The starting design is a 114-residue nanobody modelled against an LpdD-like chaperone-like domain-containing protein from Lactobacillus, possibly a single domain of it. It sits across a helical face of the target, with CDR3 reaching the neighbouring strands. All structures and binding effects described here are computed, not measured.

Target: MKKTLTVAKSFQLKADCLLNNQDLLVNLTGGNIPHIGGVVTFDQKTKEETVVKFASHDGRLHKDIFLAQRLAEKIEKKLPGNLVINAGVHIDGISKEQIDDSFVMTDEIAKKILVWVQEETANFKDPTYTTHLKRDVSGKLI

Starting nanobody: DVQLQESGGGLVQAGGSLRLSCAASGSSVDDLIMGWWRQAPGKEREFVARILFGGSTELADSVKGRFTISIDSAENTLALQMNRLKPEDTAVYYCFALDANKYWGQGTQVTVSS

In silico complex, binder last:
């Protein structure tokens, strides 16, 4: 399932979402040059969060990773599955108002994501497995 | 490599005040999202307050109107002013900093007696 969510204040923030069964990928972008700035992952089984940063660029929102981390904080424990977020937000000469708005808009995006995921997974059930997967004498699935 | 050192904890009567300080090294406080978290015995660590880029502050509902968070860029420190303290504010208070990595201080004990 795919969804594009947008919010706008002093600039526009966009979340392109892909829901693979219970697992969510989010591409959070805004400003002049969408890119891959920082990636946050959350493993719903282990509750481990991983952060990968990419090299910063002159004149860009210096720490895109903070928006990915903000989004993860708001949604990761409320999702049914695993989470991957890229944030790539770049505004030349970003103002203090635009910085403040980026966090507010990320929170609004988080609310929209949770509503959408809840709607898509309201009747979700885990795949039914037999009590015994068929295996040969060596334990391999047949 | 960011290091955080808390100070200012102690024993105080209910209704009293304390000021916590967190000295940062290895980075400027202006390049970090900084905040305070606390952990009471037998409970999970919980959010108290933070400062975002742009200077906006966020506080947990349980401390709004009583606690104030601030940064001193010249001293490279974060502060938490705690007023009208209650016994339920008793906890270890942790300084927190974020730059893609998460950094925690060692914690400082705050004990509020009735």
């Amino acid at each position: 399932m795919k969804k594009t969510l947008t919010v706008a204040k002093s600039f526009q923030l966009k979340a392109d979402c892909l829901l693979n069964n219970q697992d969510l990928l989010v591409n959070l972008t805004g400003g002049n040059i969408p890119h891959i700035g920082g990636v946050v992952t959350f493993d719903q089984k282990t509750k481990e969060e991983t952060v990968v940063k990419f090299a910063s660029h002159d004149g860009r929102l210096h720490k895109d990773i903070f928006l990915a981390q903000r989004l993860a904080e708001k949604i990761e424990k409320k999702l049914p599955g695993n989470l991957v977020i890229n944030a790539g937000v770049h505004i030349d000469g970003i103002s203090k108002e635009q910085i403040d708005d980026s966090f507010v808009m990320t929170d609004e995006i988080a609310k929209k994501i949770l509503v959408w995921v809840q709607e898509e997974t309201a009747n979700f059930k885990d795949p039914t497995y037999t009590t015994h997967l068929k295996r040969d004498v060596s334990g391999k699935l047949i | 490599d960011v290091q955080l050192q808390e100070s200012g904890g102690g024993l105080v009567q209910a209704g009293g005040s304390l000021r916590l300080s967190c000295a940062a090294s290895g980075s400027s406080v202006d390049d970090l999202i900084m905040g305070w978290w606390r952990q009471a015995p037998g409970k999970e660590r919980e959010f108290v307050a933070r400062i975002l880029f742009g200077g906006s502050t966020e506080l947990a509902d349980s401390v709004k109107g009583r606690f104030t968070i601030s940064i001193d860029s010249a001293e490279n420190t974060l502060a938490l002013q705690m007023n009208r303290l209650k016994p339920e504010d008793t906890a270890v208070y942790y300084c927190f900093a974020l730059d893609a990595n998460k950094y925690w201080g060692q914690g400082t004990q705050v004990t509020v007696s009735s």

Residues are numbered sequentially along each chain, not by an antibody scheme. Binder I33 in CDR1 and L52 and F53 in CDR2 cover the target's helical F66 and F103. Also in CDR2, S56 hydrogen-bonds to target D100, while R50 and E58 form salt bridges with target E73 and R70, respectively. Both lie near like charges too: R50 near target R70 and K74, and E58 near target D107. In CDR3, L98 rests against target F66 and Q69, A100 touches target K53 and makes a backbone hydrogen bond to target Q69, and K102 pairs with target E49.

The first variant, N101G in CDR3, is predicted to bind better than the starting design. Neither asparagine nor glycine holds a steady contact with the target here, but binder F53 gains one with target F103. Glycine allows backbone angles that other residues disfavor, so the loop may settle in a way that seats the whole binder better. The swap is carried forward.

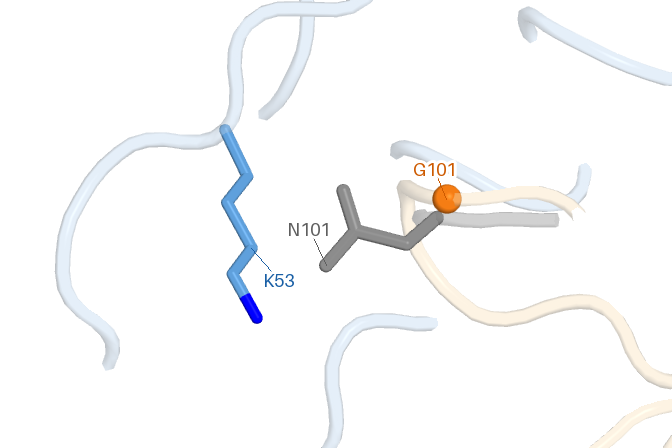
N101G is shown near target K53, with the old side chain in gray, the new one in orange and target residues in blue. Here and below, any dashes link polar atoms that lie close in one sampled model; the discussion ignores those that don't recur across predictions.

With L98F and D99Q together in CDR3, the modelled interaction gets much weaker than in the best design so far. Binder L98 lay against target Q69, and the backbone of binder D99 hydrogen-bonded to the same residue. The variant has no reliable placement on the target. A bulkier ring at 98 or the lost charge at 99 could be responsible, and both swaps are dropped.

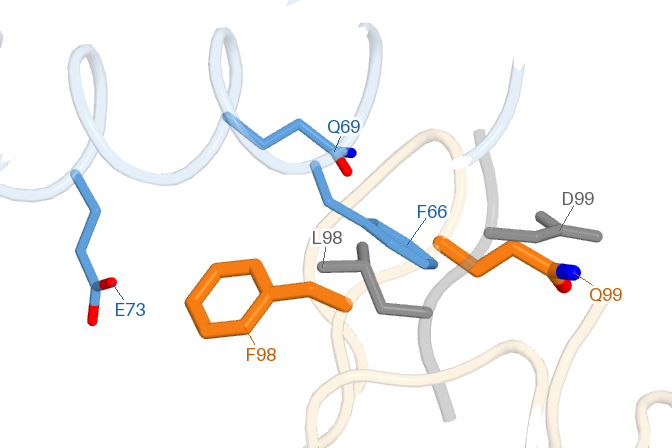
L98F and D99Q are shown with target F66, Q69 and E73.

Combining F53W in CDR2 with A100G in CDR3 is predicted to improve binding. Binder F53 touched target L61, K63, F66 and F103. The tryptophan keeps K63 and F66 and reaches target I99 in place of the other two. Glycine at 100 gives up alanine's contact with target K53 but keeps the backbone hydrogen bond to target Q69, and binder D99 gains a backbone hydrogen bond to target K53. The broader ring may bridge the helices better, or glycine may let CDR3 fit closer to the strand. The credit cannot be divided, and both swaps join N101G in the best design so far.

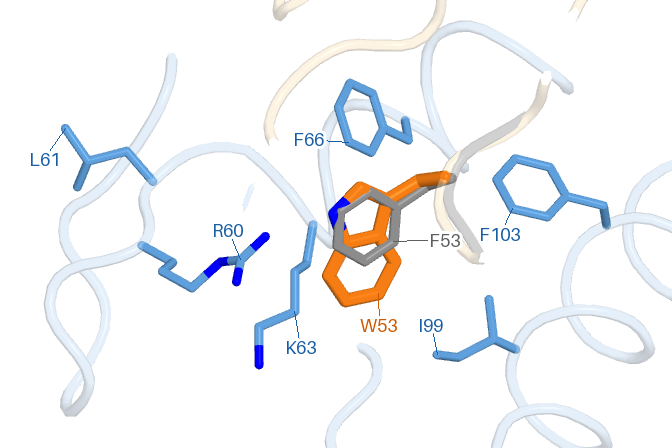
F53W is shown with target R60, L61, K63, F66, I99 and F103.

G100N is expected to make a much weaker binder. The glycine's backbone hydrogen bond to target Q69 disappears, and the asparagine only grazes target V51 and K53. Binder D99 also loses its bond to target K53, while binder D31 picks up a backbone hydrogen bond to target K63. CDR3 seems to trade two anchors for very little, so glycine stays.

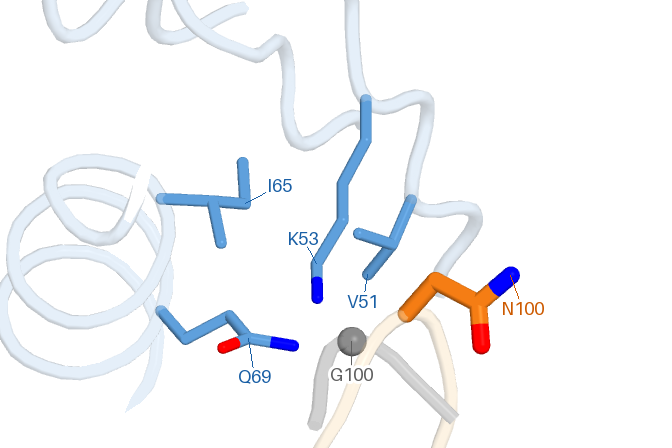
G100N is shown with target V51, K53, I65 and Q69.

Pairing I33L in CDR1 with the reversion G100A is predicted to impair binding sharply. Binder I33 lay against target F66 and F103, and G100 bonded to target Q69, but the variant cannot be positioned with confidence. Alanine at 100 was compatible with the earlier designs, which casts some suspicion on leucine's different branching against the two rings. It has not been tried alone alongside W53, however, so the cause stays open. Neither swap is kept.

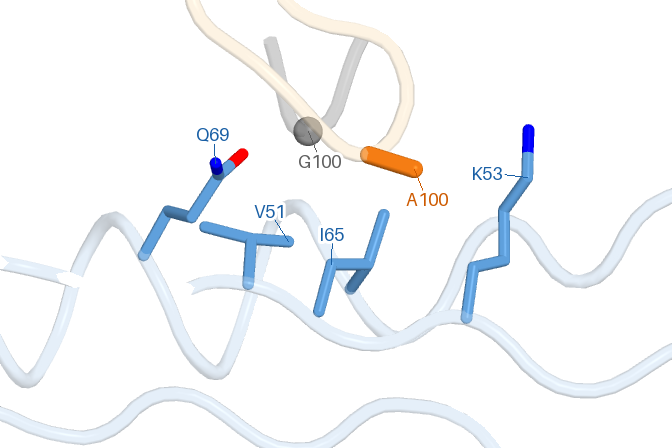
G100A is shown with target V51, K53, I65 and Q69.

V29I in CDR1 leaves predicted binding about the same. Neither side chain makes lasting contact with the target, so the added carbon presumably has nothing to engage. The best design so far keeps its valine.

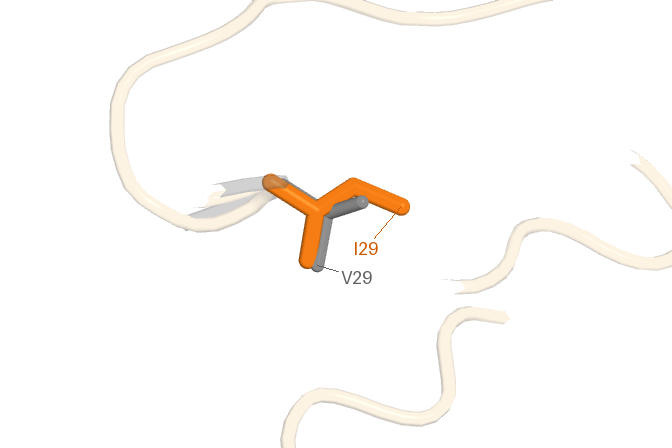
V29I is shown with no target residue close enough to be drawn.

The CDR2 variant L52F is predicted to bind far worse. The leucine sat against target F103, and with phenylalanine there the model finds no convincing arrangement of the complex. Both side chains are hydrophobic, so this single swap suggests that shape matters: a larger, rigid ring may not fit where leucine does. L52 is retained.

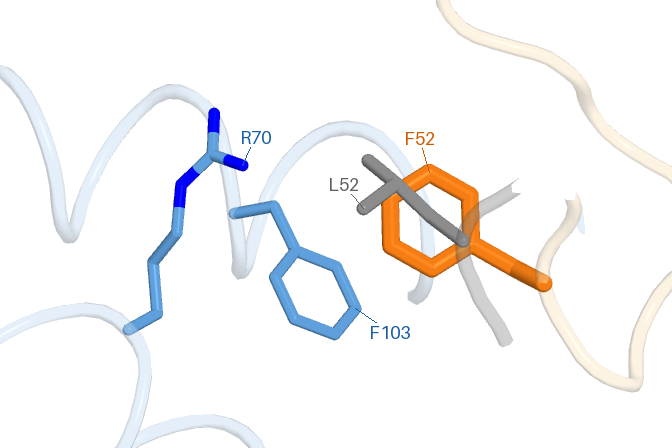
L52F is shown with target R70 and F103.

The modelled interaction also gets much weaker with L52K and L98V. These replace the binder leucines that met target F103 and Q69, and the binding mode becomes uncertain. Lysine would bring a positive charge to a hydrophobic contact near target R70, and valine has less reach than leucine. Either could do harm, and both are discarded.

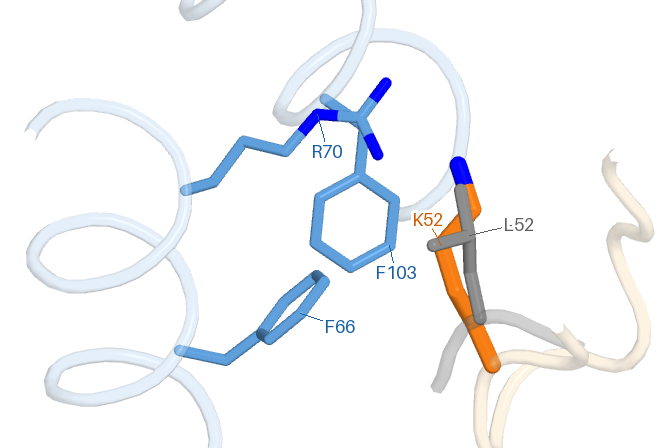
L52K is shown with target F66, R70 and F103.

The variant with L98F and D99E is expected to be a much weaker binder. Before the swaps, binder L98 touched target Q69 and the D99 backbone bonded to target K53. Afterwards there is no dependable pose to inspect. Glutamate preserves the negative charge, so charge loss cannot explain this result. L98F is common to this variant and the earlier D99Q pair, making it the likelier cause, although both also lengthen the side chain at 99. The pair is not kept.

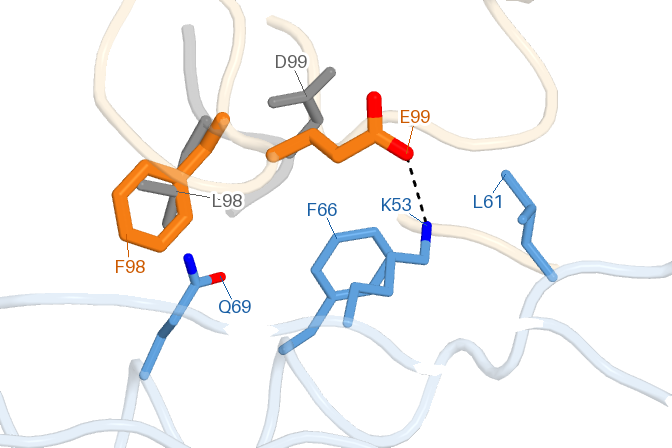
L98F and D99E are shown with target K53, L61, F66 and Q69.

L32W in CDR1 with K102D in CDR3 is predicted to impair binding severely. Binder L32 only brushed target F66, whereas K102 formed a salt bridge with target E49. The variant settles into no trustworthy position. Aspartate would turn that attraction into repulsion, and a bulky tryptophan might disturb CDR1, but the two effects are not separated. Both original residues stay.

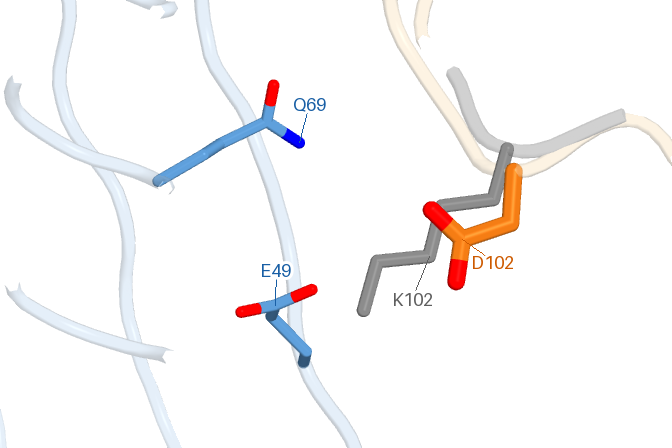
K102D is shown with target E49 and Q69, with the variant laid onto the earlier design's pose.

With G100Y, the modelled interaction is essentially unchanged. The tyrosine spreads over target V51, K53, L61 and I65 but lacks glycine's backbone hydrogen bond to target Q69. Binder D99 moves its own backbone bond from target K53 to Q69. There is evidently room for a large residue, so size alone does not explain the G100N result. Tyrosine's packing may repay the lost bonding in a way that asparagine's light contact does not. With no net gain, glycine remains.

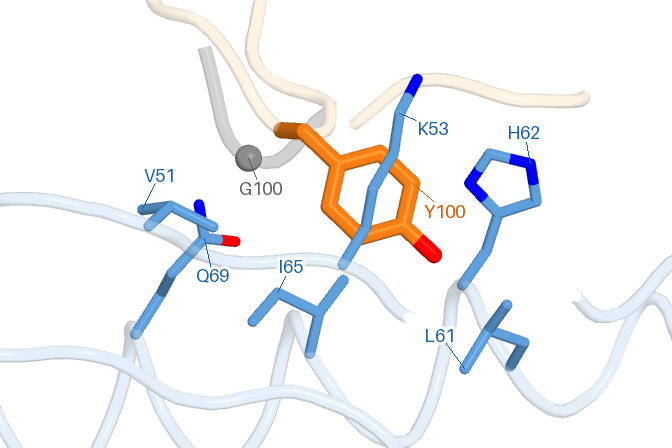
G100Y is shown with target V51, K53, L61, H62, I65 and Q69.

S56N in CDR2 is predicted to bind about as well as the best design so far. The serine hydrogen-bonds to target K96 and D100. Asparagine keeps the bond to K96 and simply rests against D100. Either small polar residue appears to suit this spot, and the swap is not adopted.

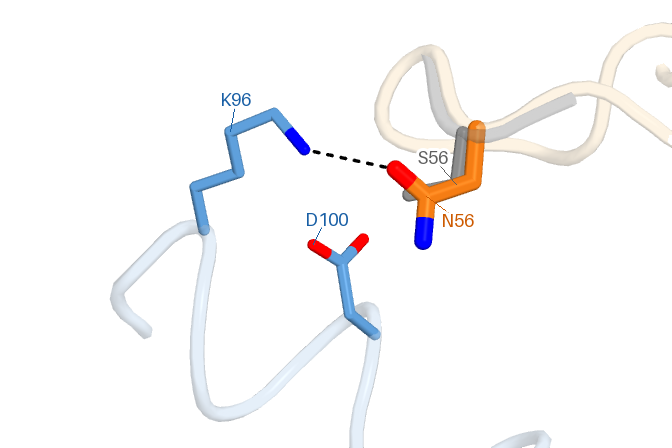
S56N is shown with target K96 and D100.

Making D30N in CDR1 and D99N in CDR3 together has little effect on predicted binding. Position 30 loses a faint contact with target R60, binder N99 keeps the backbone hydrogen bond to target K53, and binder D31 gains contact with target H62. Neither negative charge seems essential, which makes sense at 99 because the bond uses the main chain. The best design so far is unchanged.

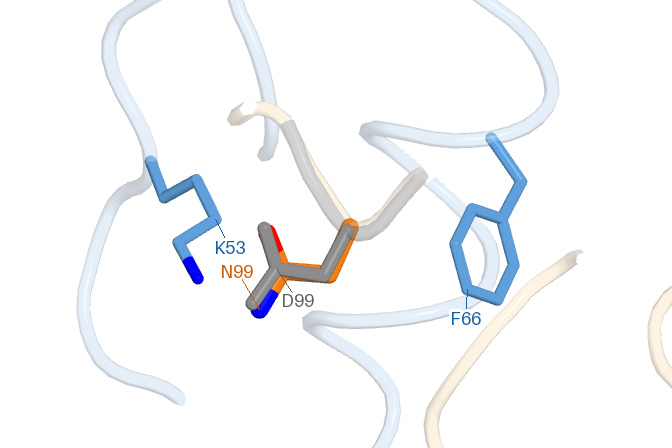
D99N is shown with target K53 and F66.

G54V in CDR2 combined with G100Q is expected to give a far weaker binder. Binder G54 lay just within reach of target K96 and I99, and G100 bonded to target Q69. Without the two glycines, the model cannot place the nanobody reliably. Valine may crowd the helix or strain the CDR2 turn, and glutamine may share asparagine's difficulty at 100. Neither is isolated, and neither is carried forward.

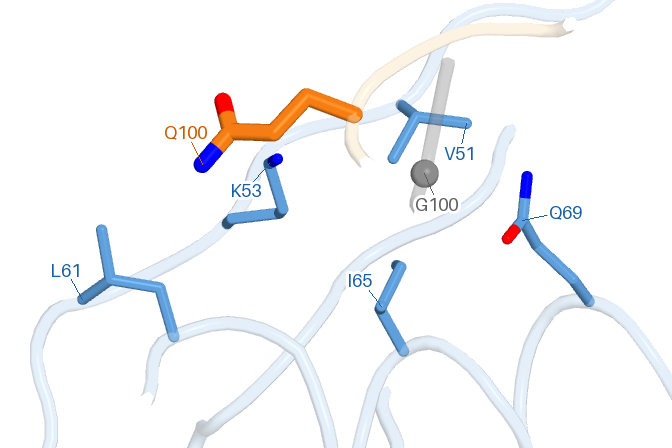
G100Q is shown with target V51, K53, L61, I65 and Q69, with the variant laid onto the earlier design's pose.

For R50L in CDR2 with L98I, the modelled interaction gets far weaker. Binder R50 paired with target E73 despite lying close to target R70, and L98 touched target Q69. No well-defined complex emerges for the variant. Leucine at 50 would remove the repulsion but also the salt bridge, while isoleucine changes the shape at 98. Either loss could account for the result, and both swaps are set aside.

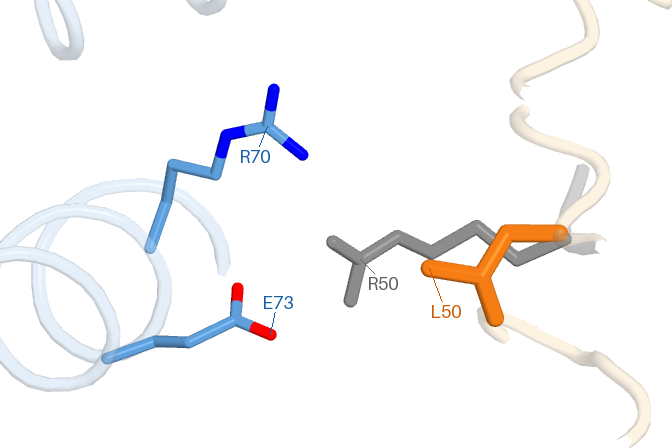
R50L is shown with target R70 and E73, with the variant laid onto the earlier design's pose.

The variant carrying E58Q in CDR2 and L98N is predicted to bind much worse. Binder Q58 loses the salt bridge to target R70 and finds no steady replacement, and binder S56 loses its hydrogen bond to target K96. Binder N98 touches target F66 and hydrogen-bonds to Q69, where leucine only made a packing contact. The new bond evidently does not compensate. A loosened CDR2 is a plausible cause, though a polar residue at 98 may also carry a cost. Neither swap is kept.

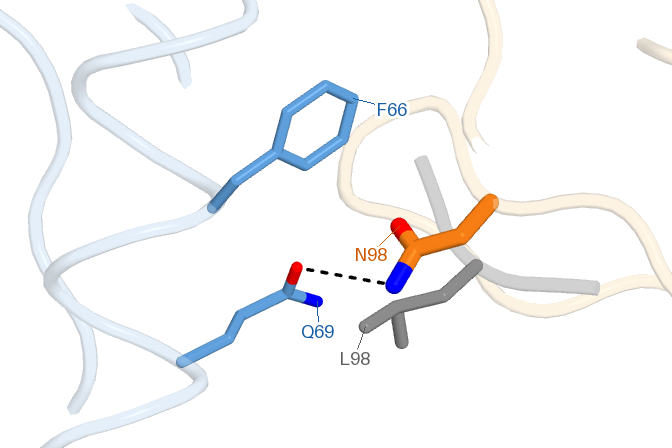
L98N is shown with target F66 and Q69.

The best design overall carries F53W, A100G and N101G. It is predicted to bind far better than the starting design, with moderate confidence in the modelled interface.

Final nanobody: DVQLQESGGGLVQAGGSLRLSCAASGSSVDDLIMGWWRQAPGKEREFVARILWGGSTELADSVKGRFTISIDSAENTLALQMNRLKPEDTAVYYCFALDGGKYWGQGTQVTVSS

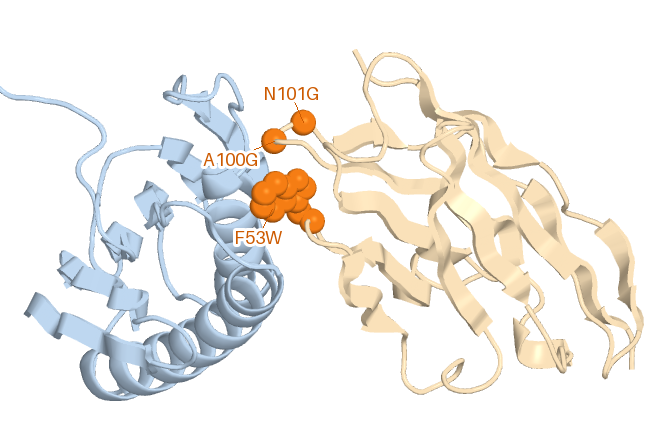
The final complex is shown with the target in pale blue, the binder in pale orange and the side chains that differ from the start as orange spheres.

Against this target, the predictions favor a well-fitted hydrophobic cover for target F66, I99 and F103, supplied by binder I33, L52 and W53. Around it they favor complementary charges: binder R50 for target E73, E58 for target R70 and K102 for target E49, with binder D31 also pairing with target R60 in the final model. Serine or asparagine serves at binder position 56, beside target K96 and D100. In CDR3 they favor leucine at 98, glycine at 101, and a backbone at 99 and 100 that can hydrogen-bond to target K53 and Q69. Glycine suits position 100, and tyrosine does about as well through packing.

The clearest swaps to avoid are L52F and G100N, each predicted to impair binding greatly on its own. Replacing binder L98, giving up the salt bridges at 50, 58 or 102, and altering L32, I33 or G54 also look risky, although that evidence comes entirely from paired swaps.